# A helical minibinder on a GreA/GreB C-terminal domain

The binder covers a surface of short side chains, exposed backbone and scattered acidic groups, formed mainly by helices and the loops beside them. This surface belongs to a transcription elongation factor GreA/GreB C-terminal domain-containing protein from an unclassified Caulobacter.

Target sequence: MTERPPLHLAEADFDALSVLVGDHPSTDAPGPALLAEELARAKVVAEADLPVGAVRLGSEVAYFDSRSKMIRRVVLVPPAEADLTARRVSVLTPVGAALIGLSAGDAFCDDSGRELRVIEVVAPGALV

The starting minibinder, 64 residues long: MRMAIQFMLQLLVKVRQAKTKAEVLALKQEAERAYKEITKRISSKTLENVYNWTIKTADKRLNA

The binder's helix 1 runs from the target's F14 past A40 to T27, while helix 3 follows the target from S18 to D28. Below, edited residues belong to the binder and their contact partners to the target. All structures and binding changes are computed, and none comes from an experiment. Each round starts from, and is compared with, the best design so far.

## Helix 1 along the target's helices

Round 1 makes Q10->V/R16->W, replacing residues that hydrogen-bond to the backbone of A40 and T27, respectively. Predicted binding is about the same, and the starting design stays. V10 still rests on A40, W16 spreads over T27, A33, A36 and E37, and the binder's W53 gains a hydrogen bond to T27. The new contacts may offset the lost ones.

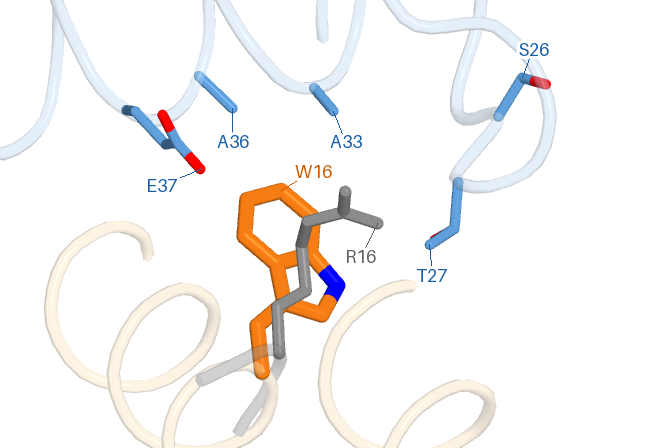
R16->W near the target's T27, A33, A36 and E37, with the old side chain gray, the new one orange and target residues blue. In every panel, a dashed line is a polar contact in that particular model; the description keeps to bonds found in a majority of the models.

In round 2, Q6->F/L9->M/K60->L changes three interface positions. Q6 lies against F14 and A40 and hydrogen-bonds to the backbone of L39, A40 and A42; L9 sits on A36, L39 and A40; K60 bonds to T27 and pairs with D28. Computed binding goes down. M9 keeps the leucine's contacts and adds V21, but F6 and L60 can only pack, so the lost polar bonds are a likely cost.

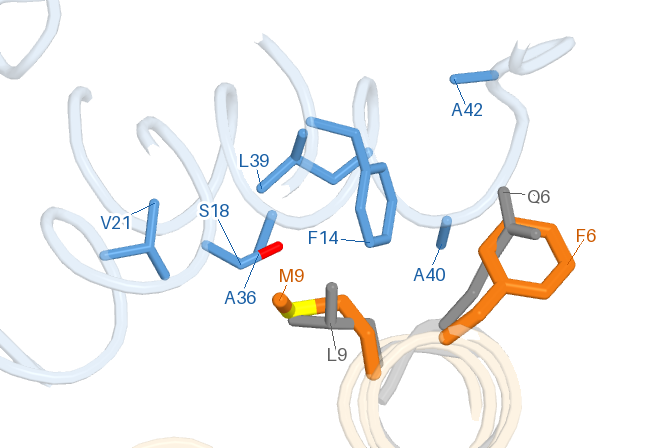
L9->M and Q6->F beside the target's F14, V21, A36, L39 and A40.

Round 3, Q6->Y/K60->W, revisits the backbone-binding glutamine and the lysine paired with D28. The variant is predicted to bind more weakly. Y6 bonds to the backbone of A40 and A42 but not L39, and W60 finds no stable partner. As in round 2, the binder's R2 leaves V44 and I5 leaves F14, suggesting that a ring at position 6 displaces its neighbors.

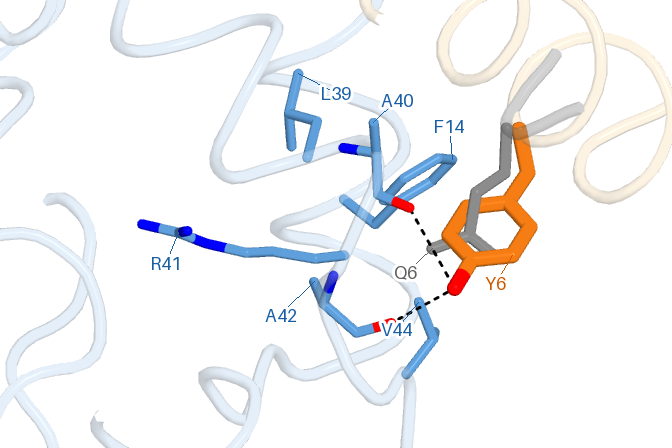
Q6->Y among the target's F14, L39, A40 and A42.

## The acidic edge around F14 and S18

Round 4 combines I5->A/R16->Q/T46->D at residues touching F14, T27 and S18, respectively. Predicted binding is much weaker. A5 no longer reaches the target, Q16 only grazes A33, and D46 brushes D15, S18 and V19. Uncovering F14 and bringing a carboxylate near D15 could both contribute.

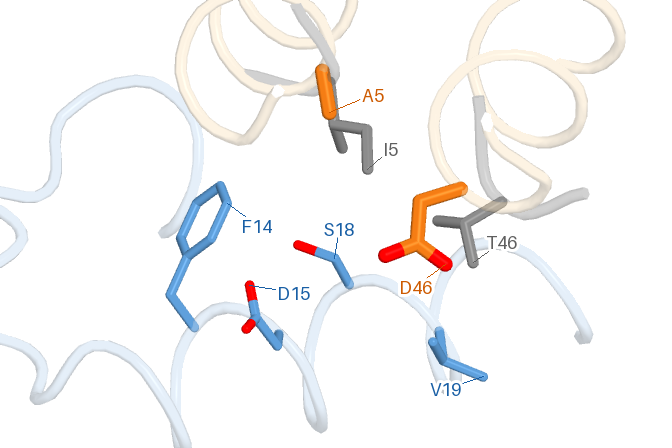
T46->D and I5->A with the target's F14, D15, S18 and V19.

Next, round 5 tests R2->L/R16->K/N49->D. R2 lies along E11, F14 and V44 and forms a salt bridge with D15, while R16 and N49 bond to the backbone of T27 and G22. Computed binding hardly moves. L2 retains E11 and F14, K16 makes only faint contact, and D49 sits near the like charge of D23. A new salt bridge from the binder's K45 to D23 may compensate.

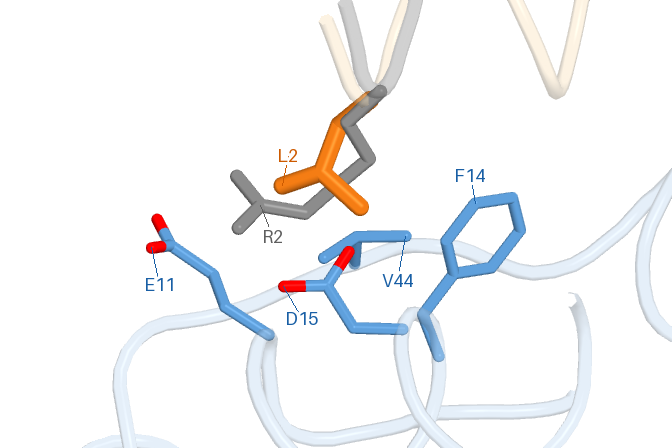
R2->L facing the target's E11, F14, D15 and V44.

The edits of round 6 are I5->L/Q10->M/Q17->K, at residues that rest on F14, bond to A40 and graze E37, respectively. The predicted effect is neutral, so the starting design remains. L5 covers F14 and S18, M10 loosens its hold on A40, and K17 pairs with E37. Leucine appears to be an adequate substitute for isoleucine here.

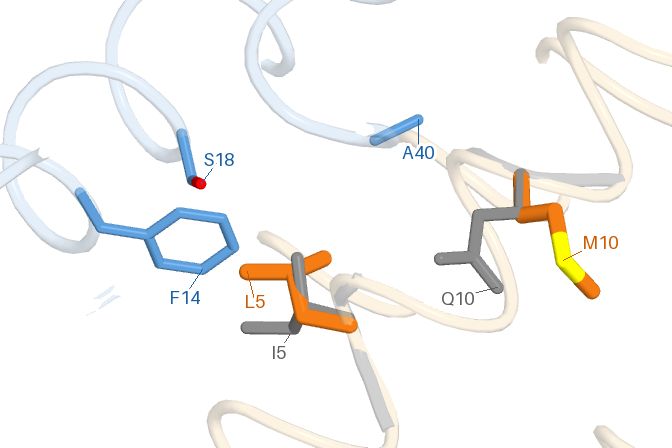
I5->L and Q10->M near the target's F14, S18 and A40.

## The A36–A40 patch and the ends of helix 1

Round 7 introduces L9->R/R16->H, replacing the leucine on A36, L39 and A40 and the arginine bonded to T27. The pair is predicted to weaken binding greatly, and the variant cannot be placed reliably on the target. A charge on that nonpolar patch is the likelier cause, though the histidine is not tested alone.

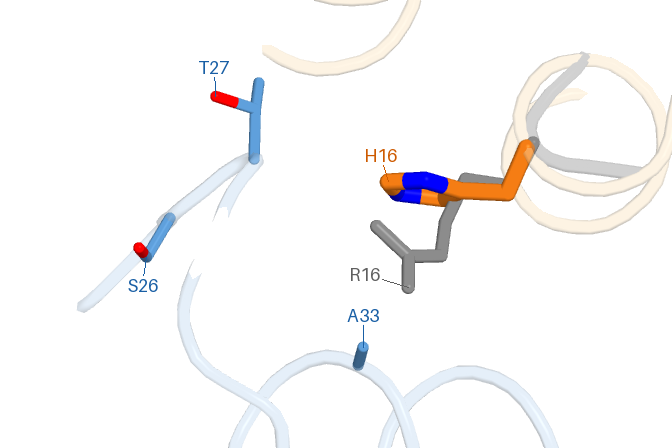
R16->H near the target's S26, T27 and A33, with the variant laid onto the earlier design's pose.

Round 8 makes M1->S/R2->K. M1 has no lasting contact, whereas R2 touches E11, F14 and V44 and pairs with D15. Predicted binding is stronger, and this becomes the best design so far. K2 keeps the salt bridge and packs against E11, F14 and D15, while S1 stays off the target. These contacts do not explain the gain, although serine may favorably cap the start of the helix.

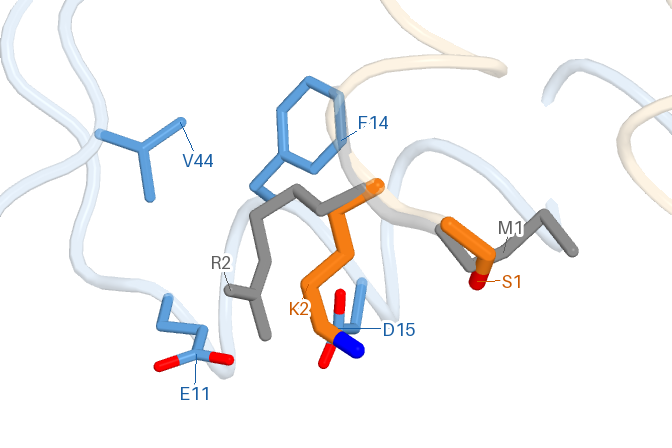
R2->K and M1->S beside the target's E11, F14, D15 and V44.

In round 9, Q10->K/T20->S/T57->E alters the glutamine bonded to A40, a loop residue away from the target and a threonine that grazes T27. Computed binding is essentially unchanged, and the edits are set aside. K10 rests on A40, S20 remains clear of the target, and E57 settles against T27. Again the hydrogen bond from position 10 seems dispensable.

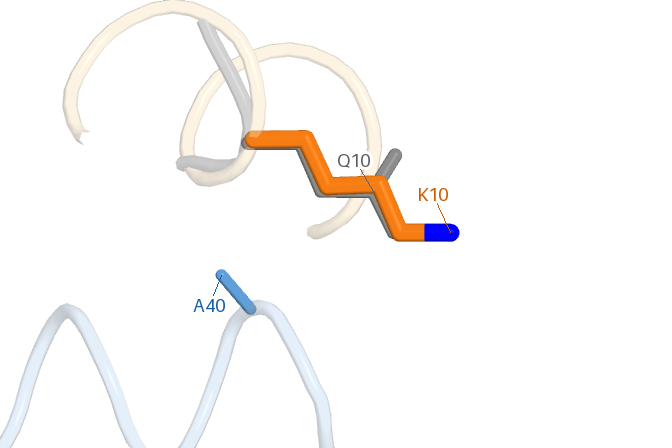
Q10->K next to the target's A40.

Round 10 applies K2->R/L9->Q/N49->A to the lysine paired with D15, the leucine on the nonpolar patch and the asparagine bonded to G22. The predicted effect is strongly negative. R2 recovers its original contacts, Q9 gives up A36 and hydrogen-bonds to S18, and A49 touches G22 without bonding. Since arginine merely restores the starting residue, positions 9 and 49 are the main suspects.

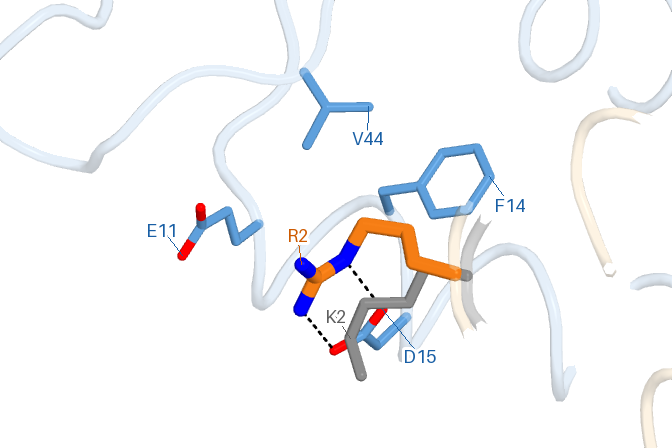
K2->R with the target's E11, F14, D15 and V44.

## Helix 3 and its neighbors in helix 1

Round 11 pairs Q17->E/W53->F. Q17 just reaches E37, while W53 spans V21, P25, S26, P32 and A36. Computed binding goes down sharply. F53 holds only P25 and S26, the binder's L9 loses A36, and E17 faces the like charge of E37. The smaller ring probably underfills this hollow, and repulsion may add to the loss.

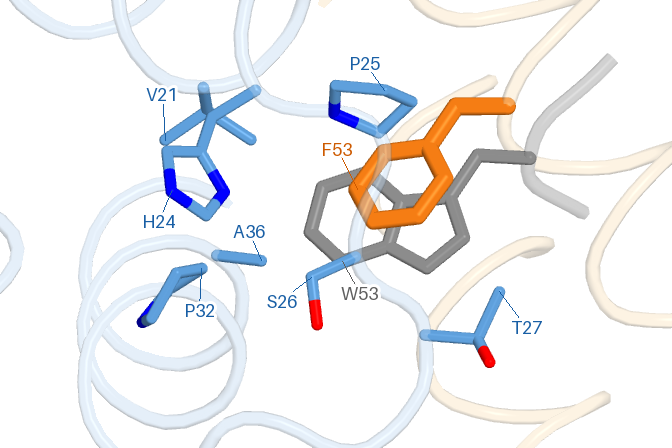
W53->F amid the target's V21, P25, S26, P32 and A36.

With L9->P/N49->V/K56->S, round 12 replaces the leucine on A36, L39 and A40, the asparagine on G22 and a lysine with no regular partner. Predicted binding is far weaker, and no dependable arrangement of the complex emerges. Proline lacks a backbone NH and probably disrupts helix 1, while valine cannot reproduce the asparagine's hydrogen bond.

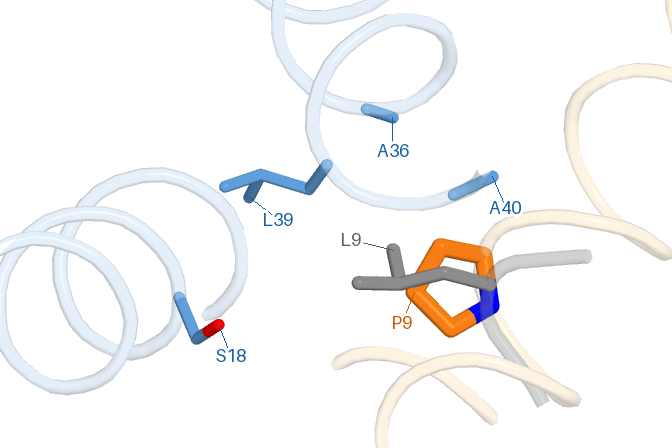
L9->P near the target's S18, A36, L39 and A40.

Round 13 tries Q17->L/T46->H/V50->T. T46 rests on S18, while Q17 and V50 lightly touch E37 and G22, respectively. The variant is predicted to bind much more weakly. H46 shifts to V19, and L17 and T50 lose contact. Histidine may be too bulky for the threonine's place, though these modest contact changes do not fully explain the drop.

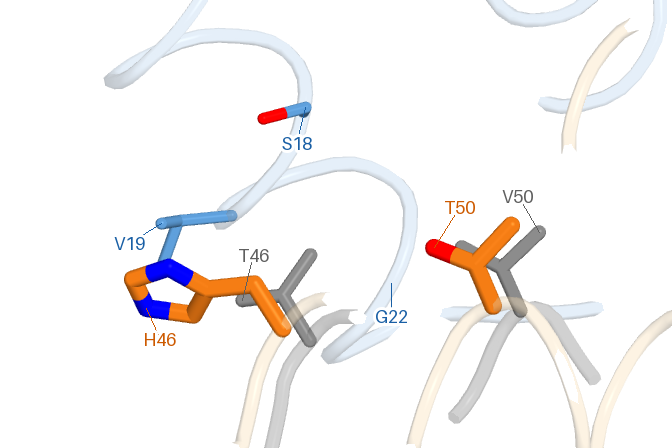
T46->H and V50->T alongside the target's S18, V19 and G22.

Round 14, K2->S/L9->K/K60->L, exchanges the lysines paired with D15 and D28 and the leucine on the nonpolar patch. The predicted effect is large and negative, leaving the binder's position uncertain. The edits remove the charges behind both salt bridges and put one where it would probably be buried, as in round 7.

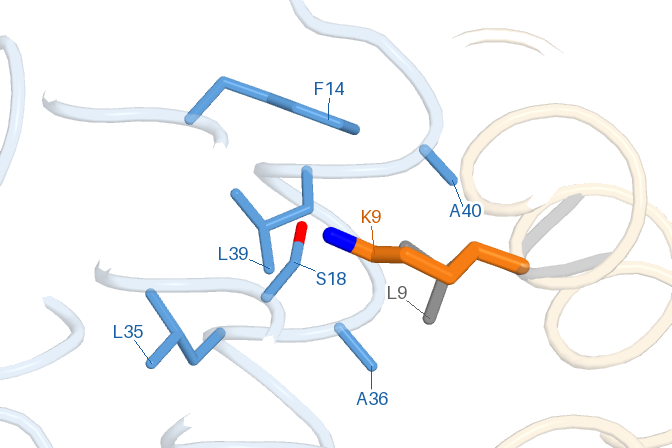
L9->K near the target's A36, L39 and A40, with the variant laid onto the earlier design's pose.

## The T27 loop and the backbone contacts

Round 15 makes K2->R/R16->M/T57->E. K2 pairs with D15, R16 bonds to the backbone of T27, and T57 lightly touches that same threonine. The combination is predicted to strengthen binding and is carried forward. R2 regains V44, M16 lies against T27, and E57 both packs against it and hydrogen-bonds to it. Glutamate brought no gain in round 9, so any benefit may depend on the accompanying edits.

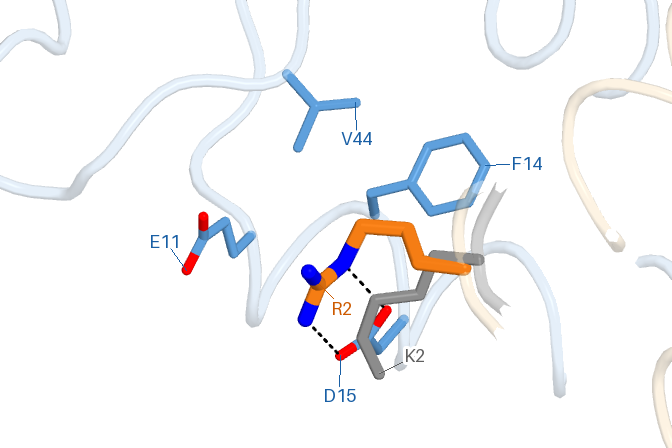
K2->R against the target's E11, F14, D15 and V44.

In round 16, Q10->V/L12->R/E57->G changes the glutamine bonded to A40, a leucine skimming A36 and the glutamate on T27. Predicted binding is weaker. V10 stays on A40, but R12 and G57 make no lasting contact, and the binder's M16 slips off T27. Valine was tolerated in round 1, which points toward the lost grip on T27, helix loosening by glycine, or the new arginine.

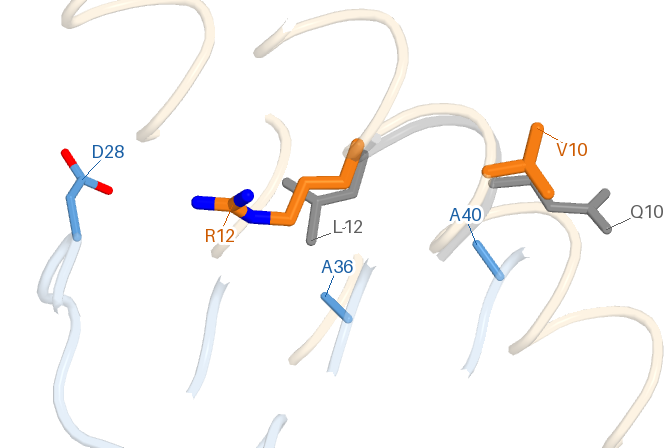
Q10->V and L12->R with the target's D28, A36 and A40.

Round 17 tests Q10->W/T46->F/W53->S, at residues on A40, on S18 and in the hollow between V21 and A36, respectively. Computed binding falls steeply, and no trustworthy pose is found. Serine would leave the hollow largely empty, consistent with round 11, and the added rings may crowd the interface elsewhere.

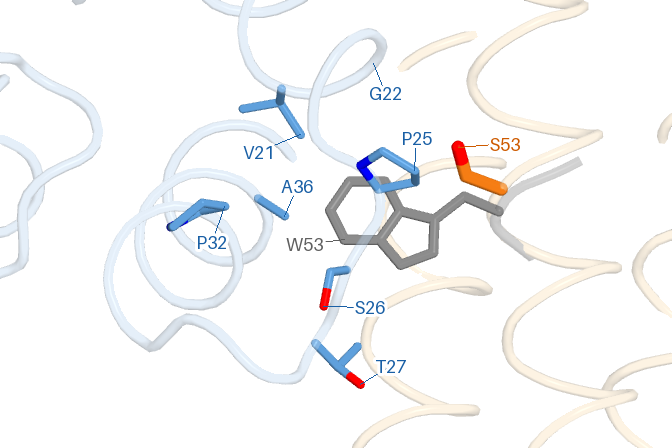
W53->S near the target's V21, P25, S26, P32 and A36.

Round 18 makes Q6->E/N49->S/E57->D. Q6 bonds to the backbone of L39, A40 and A42, N49 now bonds to D23 while resting on G22, and E57 holds T27. The edits are predicted to weaken binding substantially. D57 preserves the T27 contacts, but E6 and S49 keep only their packing. Glutamate has nearly the shape of glutamine but cannot donate hydrogen bonds to backbone carbonyls, a plausible source of the loss.

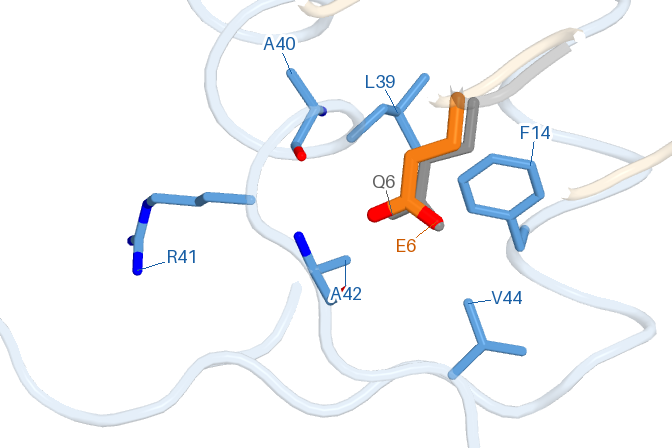
Q6->E beside the target's F14, L39, A40 and A42.

## What the surface favors

The best design overall comes from round 15 and carries M1->S/R16->M/T57->E, with position 2 back to arginine. It is predicted to bind much more tightly than the starting design, with a confidently modelled interface.

Its sequence: SRMAIQFMLQLLVKVMQAKTKAEVLALKQEAERAYKEITKRISSKTLENVYNWTIKEADKRLNA

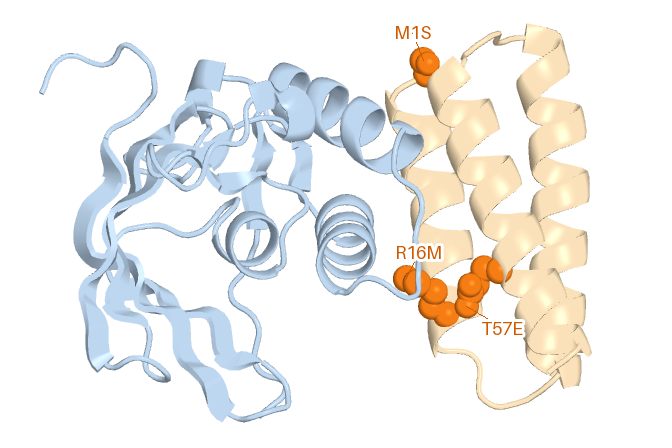
The final complex, with the target pale blue, the binder pale orange and side chains that differ from the start as orange spheres.

Every round combines edits, so preferences at single positions are inferences. The predictions favor a center made of the binder's L9 on the nonpolar A36, L39 and A40, W53 filling the hollow beside V21 and P32, and Q6 offering its amide to the target's backbone. Around it, they favor isoleucine or leucine at position 5 on F14, a compact threonine at 46 on S18, and asparagine at 49 by G22 and D23. Methionine at 16 with glutamate at 57 suits T27. Positive side chains at 2 and 60 complement D15 and D28, although leucine at 2 is tolerated in one combination. Position 10 accepts valine, methionine or lysine.

The changes to avoid, on these predictions, are polar or charged residues or proline at 9, a smaller side chain at 53, a ring or an acid at 6, and an acid or a bulky ring at 46.